# Reshaping a minibinder against thioredoxin

The target, a thioredoxin from Alphaproteobacteria: MTRRQAIAAVGASMAGLAVVPARAAKPTLGDDGLYQMDWYLESFLDVADDLTQATEKGKRFAILWGLKGCPACKRMHEVHMLDPTIERYIRDNFEILHLNHIGARIVTDFDGRKLGEKAFGESYGVRFTPTIQFFPETTAGLAAKKGQAREVARMPGLLEPPEFLAMFRYVREKGYESAPFPDWLKKQA

The starting binder, 64 residues long: QDDDDDEDELDEEFQELLRKAFLNGLDEAIRQAEEMIKNSGQFVPDAEDLRALIEMLRRRLASQ

A model of the two together, with the target as the first chain:
């Protein structure tokens, strides 16, 4: 009489570290005329919450302002955001909230005020596109500040690809704690 | 010639001058460009406004 018990093999599948290659995602043109990258932040439009969640992921928070028919906005999405080095650096280090300079969606500001997108941008002095606002790693003290004083840096308009990437590095590395961007950039060899 | 092409060329020149102003630390020139757009009541300036902004930035850069 032979007793055979089947040993239940607990299959420990080795979860291989799949290095998914960075794939340049083509921008899509939304119904609002804004170019979108599929990796832009999906948000409930509460900027304090967005900043907090970015920091919890080890990333920085930035707001990108776009406008229908903006030629520089189109170039940024077709050139800068499709450059593999730029795209990977931004995706690895930032959450990008894309707002419409004439938009009407309700945004909750760092002080809890609710504003339409247009009024929200105006309250920060955003006047042209593209503009990228960069924020600190914490919401602490931001509610007591106003507008642009909440930002650690701002990219007004569109830089060329090398300076564009350098601006993101400047913010990620906290270069703004030591020098204005133009001076910091000159020290980078 | 399409009107969109003309506005695209003016915008490219404006962005280039804005970039030069920003990289040279000419924040006041940038604020003046922002005030001109604000006073026009437009978010995308027309060609006349863009030419005025371009000329203002050229003068600021030349006085550097």
């Amino acid at each position: 009489m032979t007793r055979r018990q089947a040993i239940a093999a607990v299959g420990a599948s080795m979860a291989g570290l799949a290095v998914v290659p960075a794939r340049a995602a083509k921008p899509t043109l939304g119904d609002d005329g804004l170019y979108q990258m599929d990796w832009y932040l999906e948000s409930f439009l509460d900027v304090a919450d967005d900043l907090t969640q970015a920091t919890e992921k080890g990333k920085r928070f930035a707001i990108l302002w776009g406008l229908k028919g903006c030629p520089a906005c189109k170039r940024m999405h077709e050139v800068h955001m499709l450059d593999p080095t730029i795209e990977r650096y931004i995706r690895d280090n930032f959450e990008i909230l894309h707002l419409n300079h004439i938009g009407a969606r309700i945004v909750t500001d760092f002080d809890g005020r609710k504003l339409g997108e247009k009024a929200f941008g105006e309250s920060y002095g955003v006047r042209f596109t593209p503009t990228i606002q960069f924020f600190p790693e914490t919401t602490a003290g931001l509610a007591a500040k106003k507008g642009q004083a909440r930002e650690v840096a701002r990219m007004p308009g569109l830089l060329e690809p090398p300076e564009f990437l350098a601006m993101f590095r400047y913010v990620r590395e906290k270069g703004y704690e030591s020098a204005p961007f133009p001076d910091w950039l000159k020290k980078q060899a | 010639q399409d009107d969109d092409d003309d506005e695209d060329e003016l915008d490219e020149e404006f962005q280039e001058l804005l970039r030069k102003a920003f990289l040279n630390g000419l924040d006041e020139a940038i604020r003046q460009a922002e005030e001109m757009i604000k006073n026009s009541g437009q978010f995308v300036p027309d060609a006349e406004d863009l030419r005025a902004l371009i000329e203002m930035l050229r003068r600021r850069l030349a006085s550097q």

The binder's first helix runs from target P71 and A72, past the loop around L158, to a largely nonpolar patch formed by P156, L159, M167 and F181, with acidic E163 alongside. Its second helix meets the target loop bearing R127 and F128, and a binder loop reaches target L67, H101, I102 and K118.

All structures and effects on binding described here are computed rather than measured. Each variant makes swaps in the working design, meaning the best binder so far, and is compared with it.

## 1. What do K38R and F43A do?

Prediction: The variant is far inferior by the score. Binder K38, in the second helix, lies against the like-charged target R127, while F43, in the binder loop, touches target H101, I102 and K118. Neither replacement holds a steady contact. The binder also shifts, separating its I30 from target P156 and its I37 from target R127.

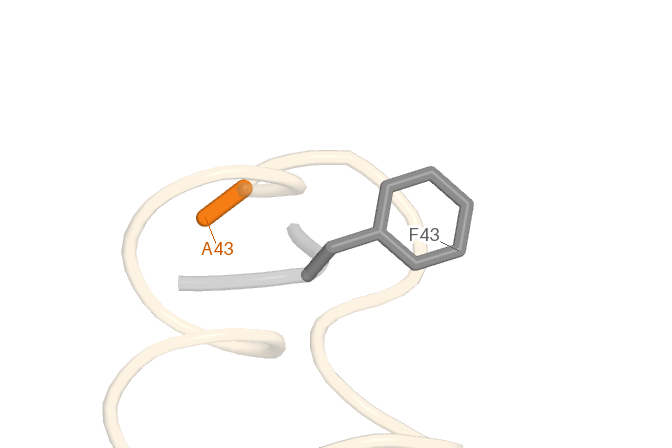
F43A, with the old binder laid onto the new pose and no target residue close enough to draw; close-ups show old side chains in gray, new ones in orange and target residues in blue. In every panel, a dashed line is a polar contact in that particular model; the text counts only contacts that most of the models share.

## 2. How do I37Q and V44T fare?

Prediction: They come out far behind. Binder I37, in the second helix, rests against target R127 and F128, and the binder's loop residue V44 meets target L67. Both new side chains lose these contacts, and the binder sits differently. Adding polarity where hydrocarbon meets the target is a plausible cause.

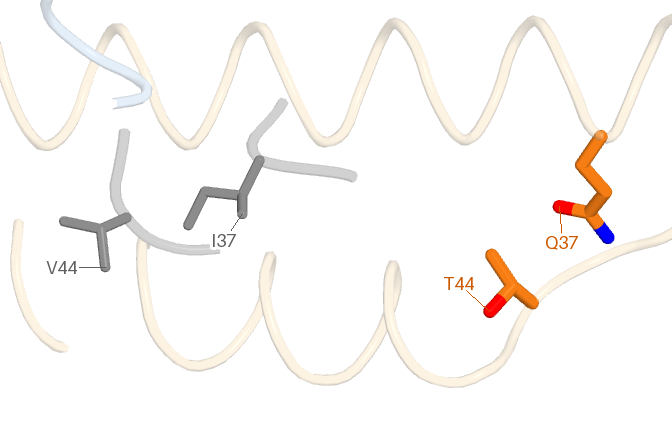
I37Q and V44T, with the old binder laid onto the new pose and no target residue near enough to draw.

## 3. What follows from L23R and K38D?

Prediction: By the score, this pair is greatly inferior. Binder L23, in the first helix, touches target E163 and F181. In principle R23 could pair with target E163 and D38 with target R127, but the binder can no longer be placed reliably, so neither pairing has support.

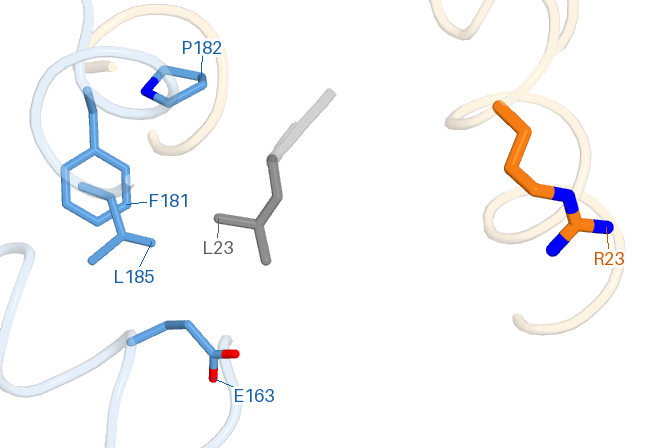
L23R laid onto the earlier pose, with target E163, F181, P182 and L185.

## 4. What if F22Y accompanies L23F?

Prediction: The variant falls far behind. Binder F22, in the first helix, nestles among target P156, L159, M167 and F181. Tyrosine loses target L159 and M167 and picks up P182, perhaps because its hydroxyl suits the nonpolar patch poorly. Binder F23 reaches more of the target than leucine does, and binder D11 gains a hydrogen bond to the target A72 backbone, but the second helix loses contacts. New contacts alone do not ensure a better design.

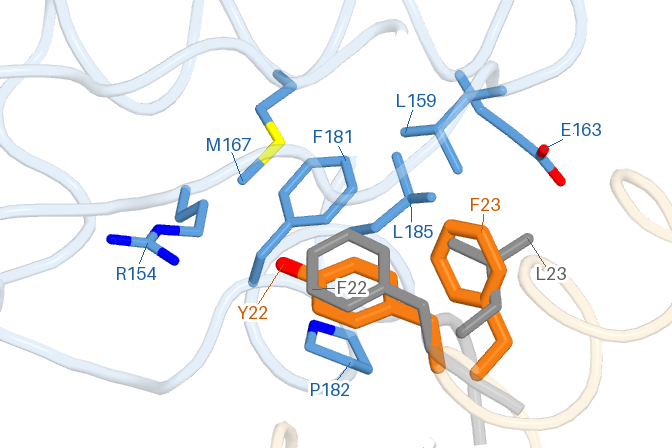
F22Y and L23F among target L159, E163, M167, F181 and P182.

## 5. How does L23K with E34Q compare?

Prediction: It is much inferior by the score. Lysine puts a charge where binder L23 meets target F181 and E163, while glutamine removes a second-helix charge beside target R127 and F128. No dependable arrangement emerges, so the contacts cannot show which swap costs more.

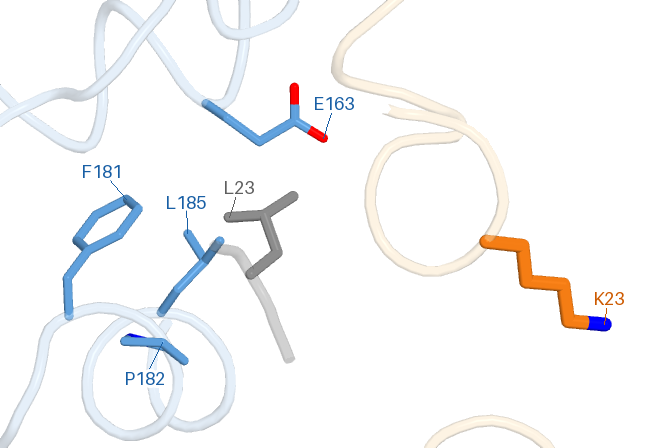
L23K laid onto the earlier pose, near target E163, F181, P182 and L185.

## 6. What happens with Q15W and F43S?

Prediction: This variant ends up far behind. Binder Q15, in the first helix, touches target A72 and hydrogen bonds to the backbone of target T129 and L158. Tryptophan is bulky and lacks the amide's paired donor and acceptor, while serine removes the binder loop's aromatic ring. Where the binder now sits is uncertain.

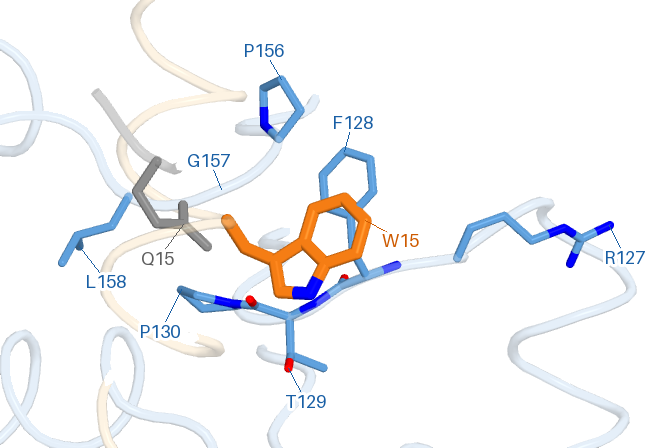
Q15W laid onto the earlier pose, with target F128, T129, G157 and L158.

## 7. What about Q15M with F43S?

Prediction: The result is again far inferior by the score, with no reliable placement. Methionine is close to glutamine in size but cannot reproduce its hydrogen bonds to the target backbone. Their loss could explain both results at position 15, although the shared F43S prevents a firm conclusion.

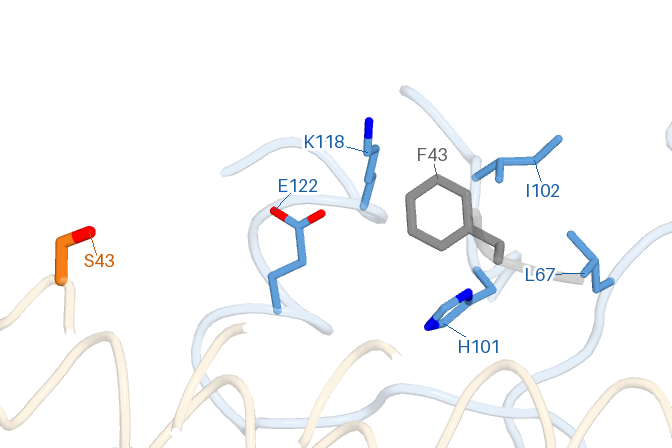
F43S laid onto the earlier pose, with target L67, H101, I102, K118 and E122.

## 8. Where do R19K and K38A lead?

Prediction: They land far behind the working design. Binder R19, in the first helix, lies along target L159 and E160 and forms a salt bridge with E163. Lysine keeps the charge but lacks arginine's flat, hydrogen-bonding head, and A38 shortens the side chain facing target R127. The modelled complex is too uncertain to show new contacts.

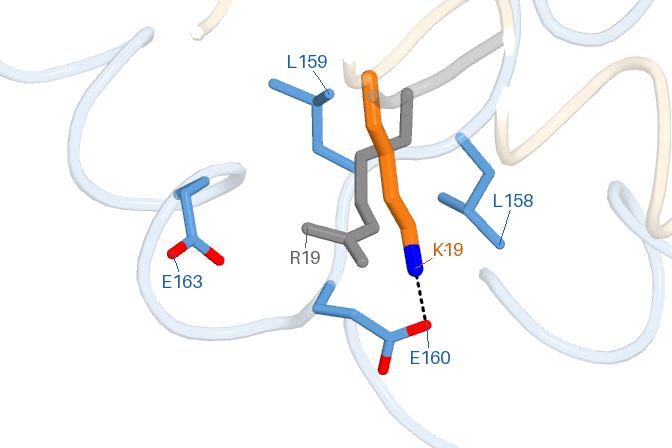
R19K beside target L158, L159, E160 and E163.

## 9. What is the effect of L18R and E34K?

Prediction: The score marks them as greatly inferior. Binder L18, in the first helix, and E34, in the second, both touch target F128. The variant finds no convincing position, possibly because it brings positive charges to an aromatic ring next to the already positive target R127.

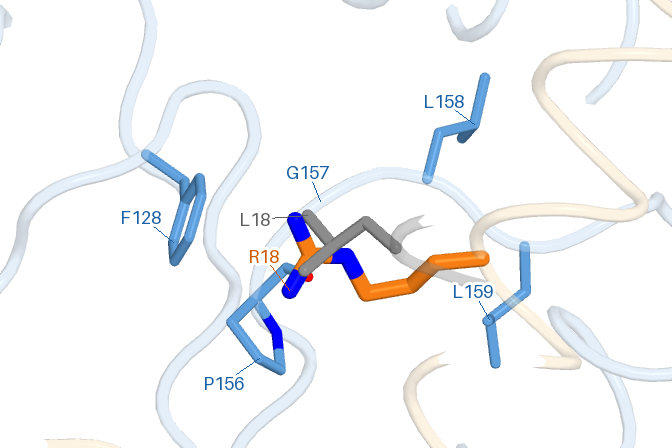
L18R with target F128, P156, G157, L158 and L159.

## 10. How do R19L and I37L perform?

Prediction: They trail by a wide margin, and the binding geometry is unresolved. Leucine at binder position 19 cannot form the salt bridge to target E163. At 37 it stays nonpolar but changes the branching against target R127 and F128. The lost bridge is a reasonable suspect, though it is not tested alone.

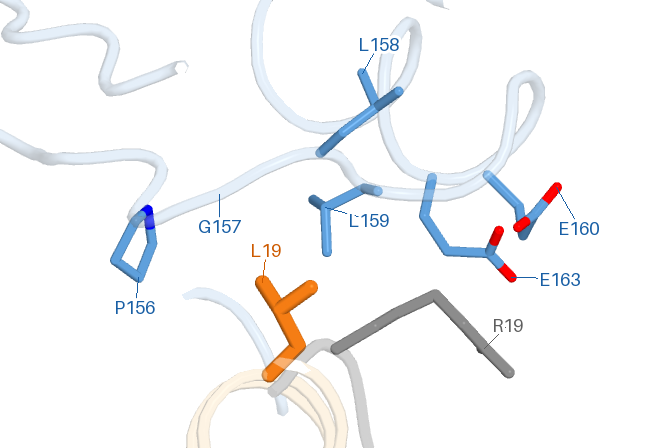
R19L near target L158, L159, E160 and E163.

## 11. What comes of D8L and G25N?

Prediction: The variant is far inferior by the score. Binder D8, in the first helix, rests against target P71, which leucine only grazes. Binder G25 brushes target P182 from a loop, whereas asparagine makes no lasting contact. The binder shifts: its F22 gains target R154 and M155, but its L23, I30 and E34 lose target E163, P156 and R127, respectively. Glycine's backbone freedom may matter at this turn.

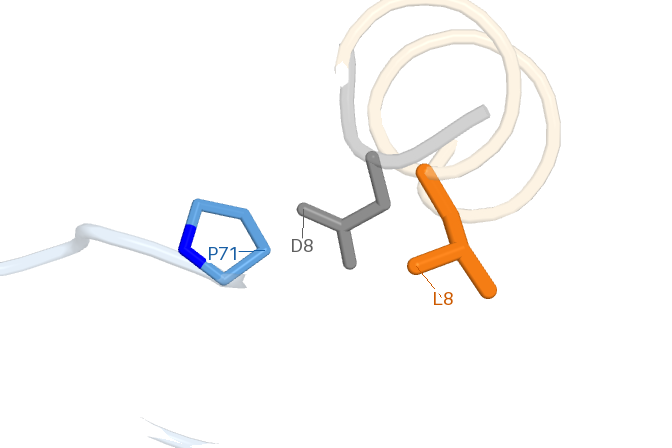
D8L beside target P71.

## 12. What if F22I is paired with V44A?

Prediction: The pair comes out far behind, without a trustworthy placement. Both swaps remain nonpolar but shrink the side chain. Isoleucine may fail to span the target patch from P156 to F181 as binder F22 does, and alanine offers less surface to target L67.

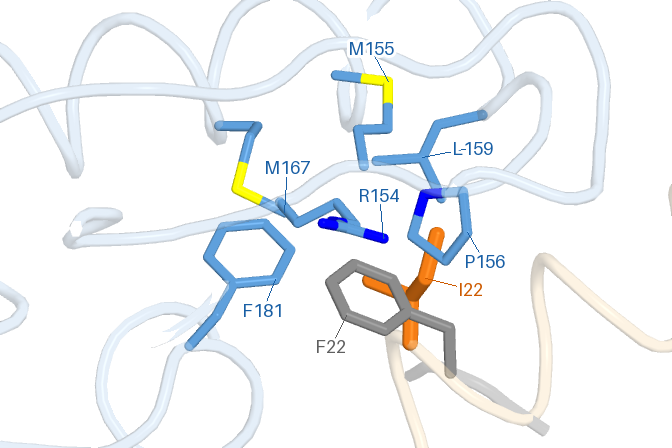
F22I among target P156, L159, M167 and F181.

## 13. How does R19K fare alongside F22H?

Prediction: It is much inferior by the score. The swaps keep a positive charge for target E163 and a ring for the nonpolar patch, yet the binder has no well-defined position. Histidine is smaller and more polar than phenylalanine, and lysine is shaped differently from arginine, so broad resemblance seems insufficient at one or both sites.

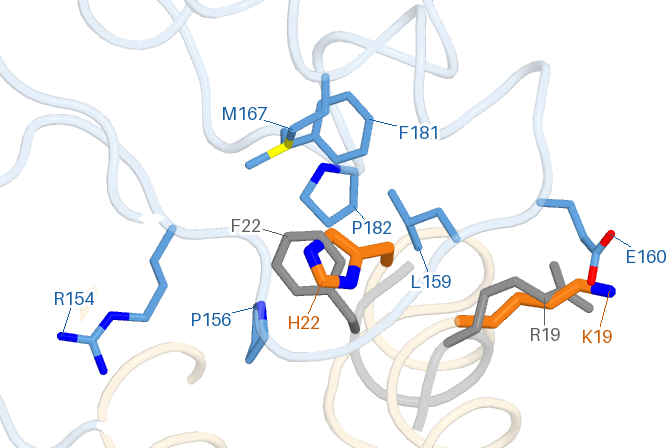
F22H and R19K with target P156, L159, E160, M167 and F181.

## 14. What do E34A and I37W do?

Prediction: The variant comes out ahead. Both second-helix positions keep their contacts with target R127 and F128, and binder A33 now touches F128 too. Tryptophan offers a broad face suited to arginine and aromatic neighbours, while alanine may let the helix settle closer. Neither swap can be credited alone, and both enter the working design.

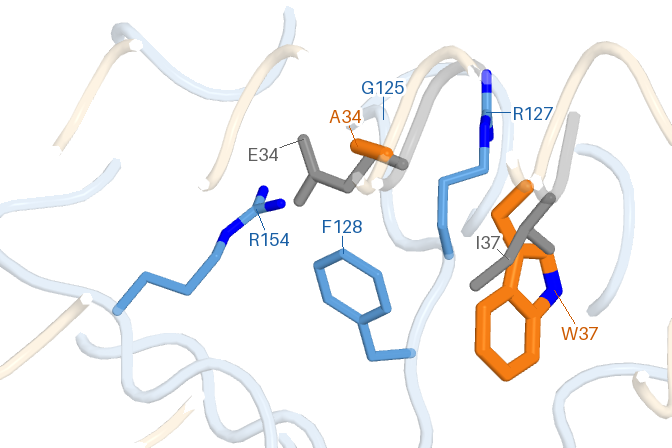
E34A and I37W with target G125, R127, F128 and R154.

## 15. What follows from F14S and R19F?

Prediction: They are far inferior to the new working design by the score. Binder F14, in the first helix, leans on target F128, and serine removes that ring. Phenylalanine at 19 gives up the charge that pairs with target E163. Either loss could explain why the binder cannot be positioned with confidence.

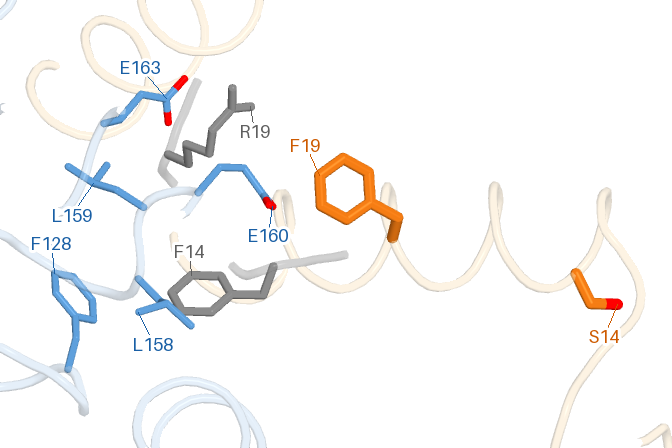
R19F and F14S laid onto the earlier pose, with target F128, L159, E160 and E163.

## 16. How do I30L and K38E compare?

Prediction: They come out about level, and the working design stays as it is. Binder E38 replaces a like-charge encounter with a salt bridge to target R127. In the same helix, L30 only skims target F128 and P156, whereas I30 sits against P156. The effects may cancel, or both may be small.

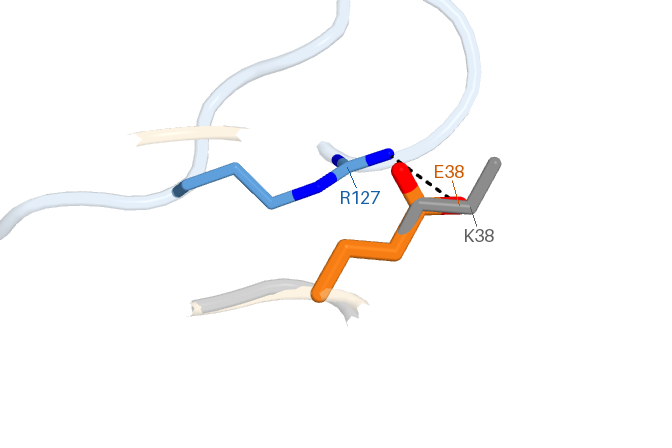
K38E beside target R127.

## 17. What happens with D11Q and Q15N?

Prediction: This variant is superior by the score. Binder Q11, in the first helix, keeps aspartate's contact with target P71 without its charge. The shorter N15 gives up target A72 and T129, but retains the hydrogen bond to the L158 backbone and lies against that residue. Binder D8 and E12 gain contact with target P71, while binder A34 loses target R127. The first helix may fit better, though the contacts do not settle why. Both swaps are carried forward.

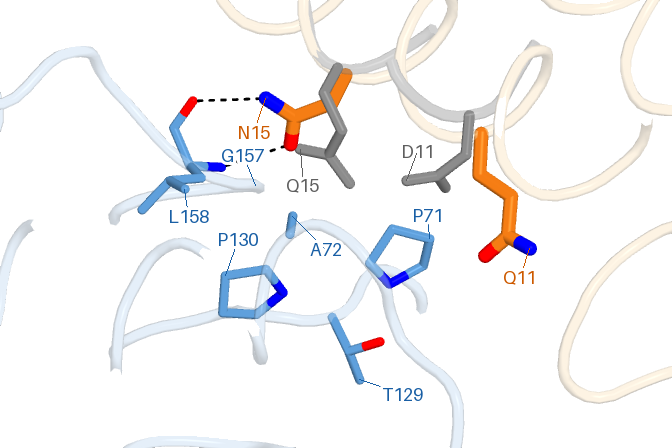
Q15N and D11Q with target P71, A72, T129 and L158.

## 18. What is the effect of N15Q and F43A?

Prediction: The variant is roughly equal by the score, and neither swap is kept. Binder Q15 regains target A72 and the T129 backbone, while binder D8 and E12 leave target P71. Binder A43 touches target L67 in place of H101, I102 and K118. F43 therefore seems dispensable here, which cautions against blaming it alone for variants 1, 6 and 7.

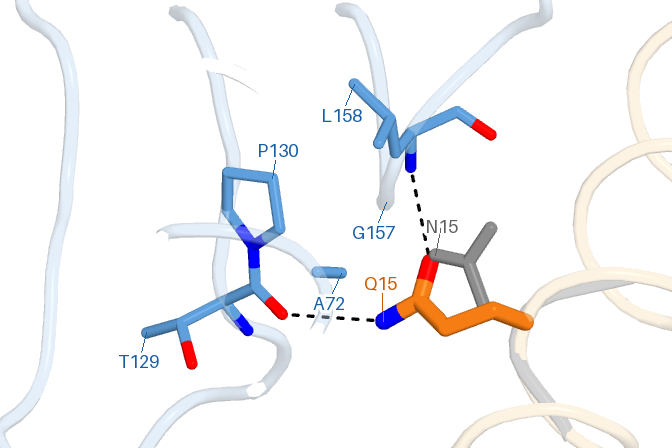
N15Q with target A72, T129, P130, G157 and L158.

## Which design is best overall?

Variant 17, carrying D11Q, Q15N, E34A and I37W, comes out far ahead of the start in the prediction. Its interface is modelled with confidence and includes a hydrogen bond from binder W37 to the backbone of target R127.

Its sequence: QDDDDDEDELQEEFNELLRKAFLNGLDEAIRQAAEMWKNSGQFVPDAEDLRALIEMLRRRLASQ

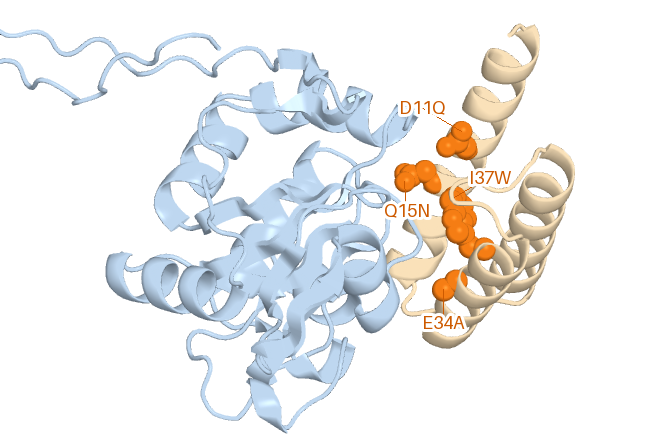
The final complex, with the target pale blue, the binder pale orange and side chains that differ from the start as orange spheres.

## What does this target want from a binder?

On the binder's first helix, the predictions favor phenylalanine at 22 and leucine at 23 against the nonpolar patch around target F181, and arginine at 19 to pair with target E163. Position 15 suits an amide, asparagine or glutamine, that can hydrogen bond to the target L158 backbone. Neutral glutamine at 11 accompanies the better fit predicted near target P71.

Around target F128, they favor a nonpolar surround of binder F14, L18, A33, A34 and W37, with the small residue at 34 paired with the large ring at 37. Binder positions 30, 38 and 43 appear more tolerant once that pair is present, and a variant with a salt bridge to target R127 shows no net predicted gain.

The predictions argue against charges at binder positions 18 and 23, removing the amide at 15, and even conservative replacements of R19 or F22. Because every swap comes with a partner, these preferences for single positions remain inferences.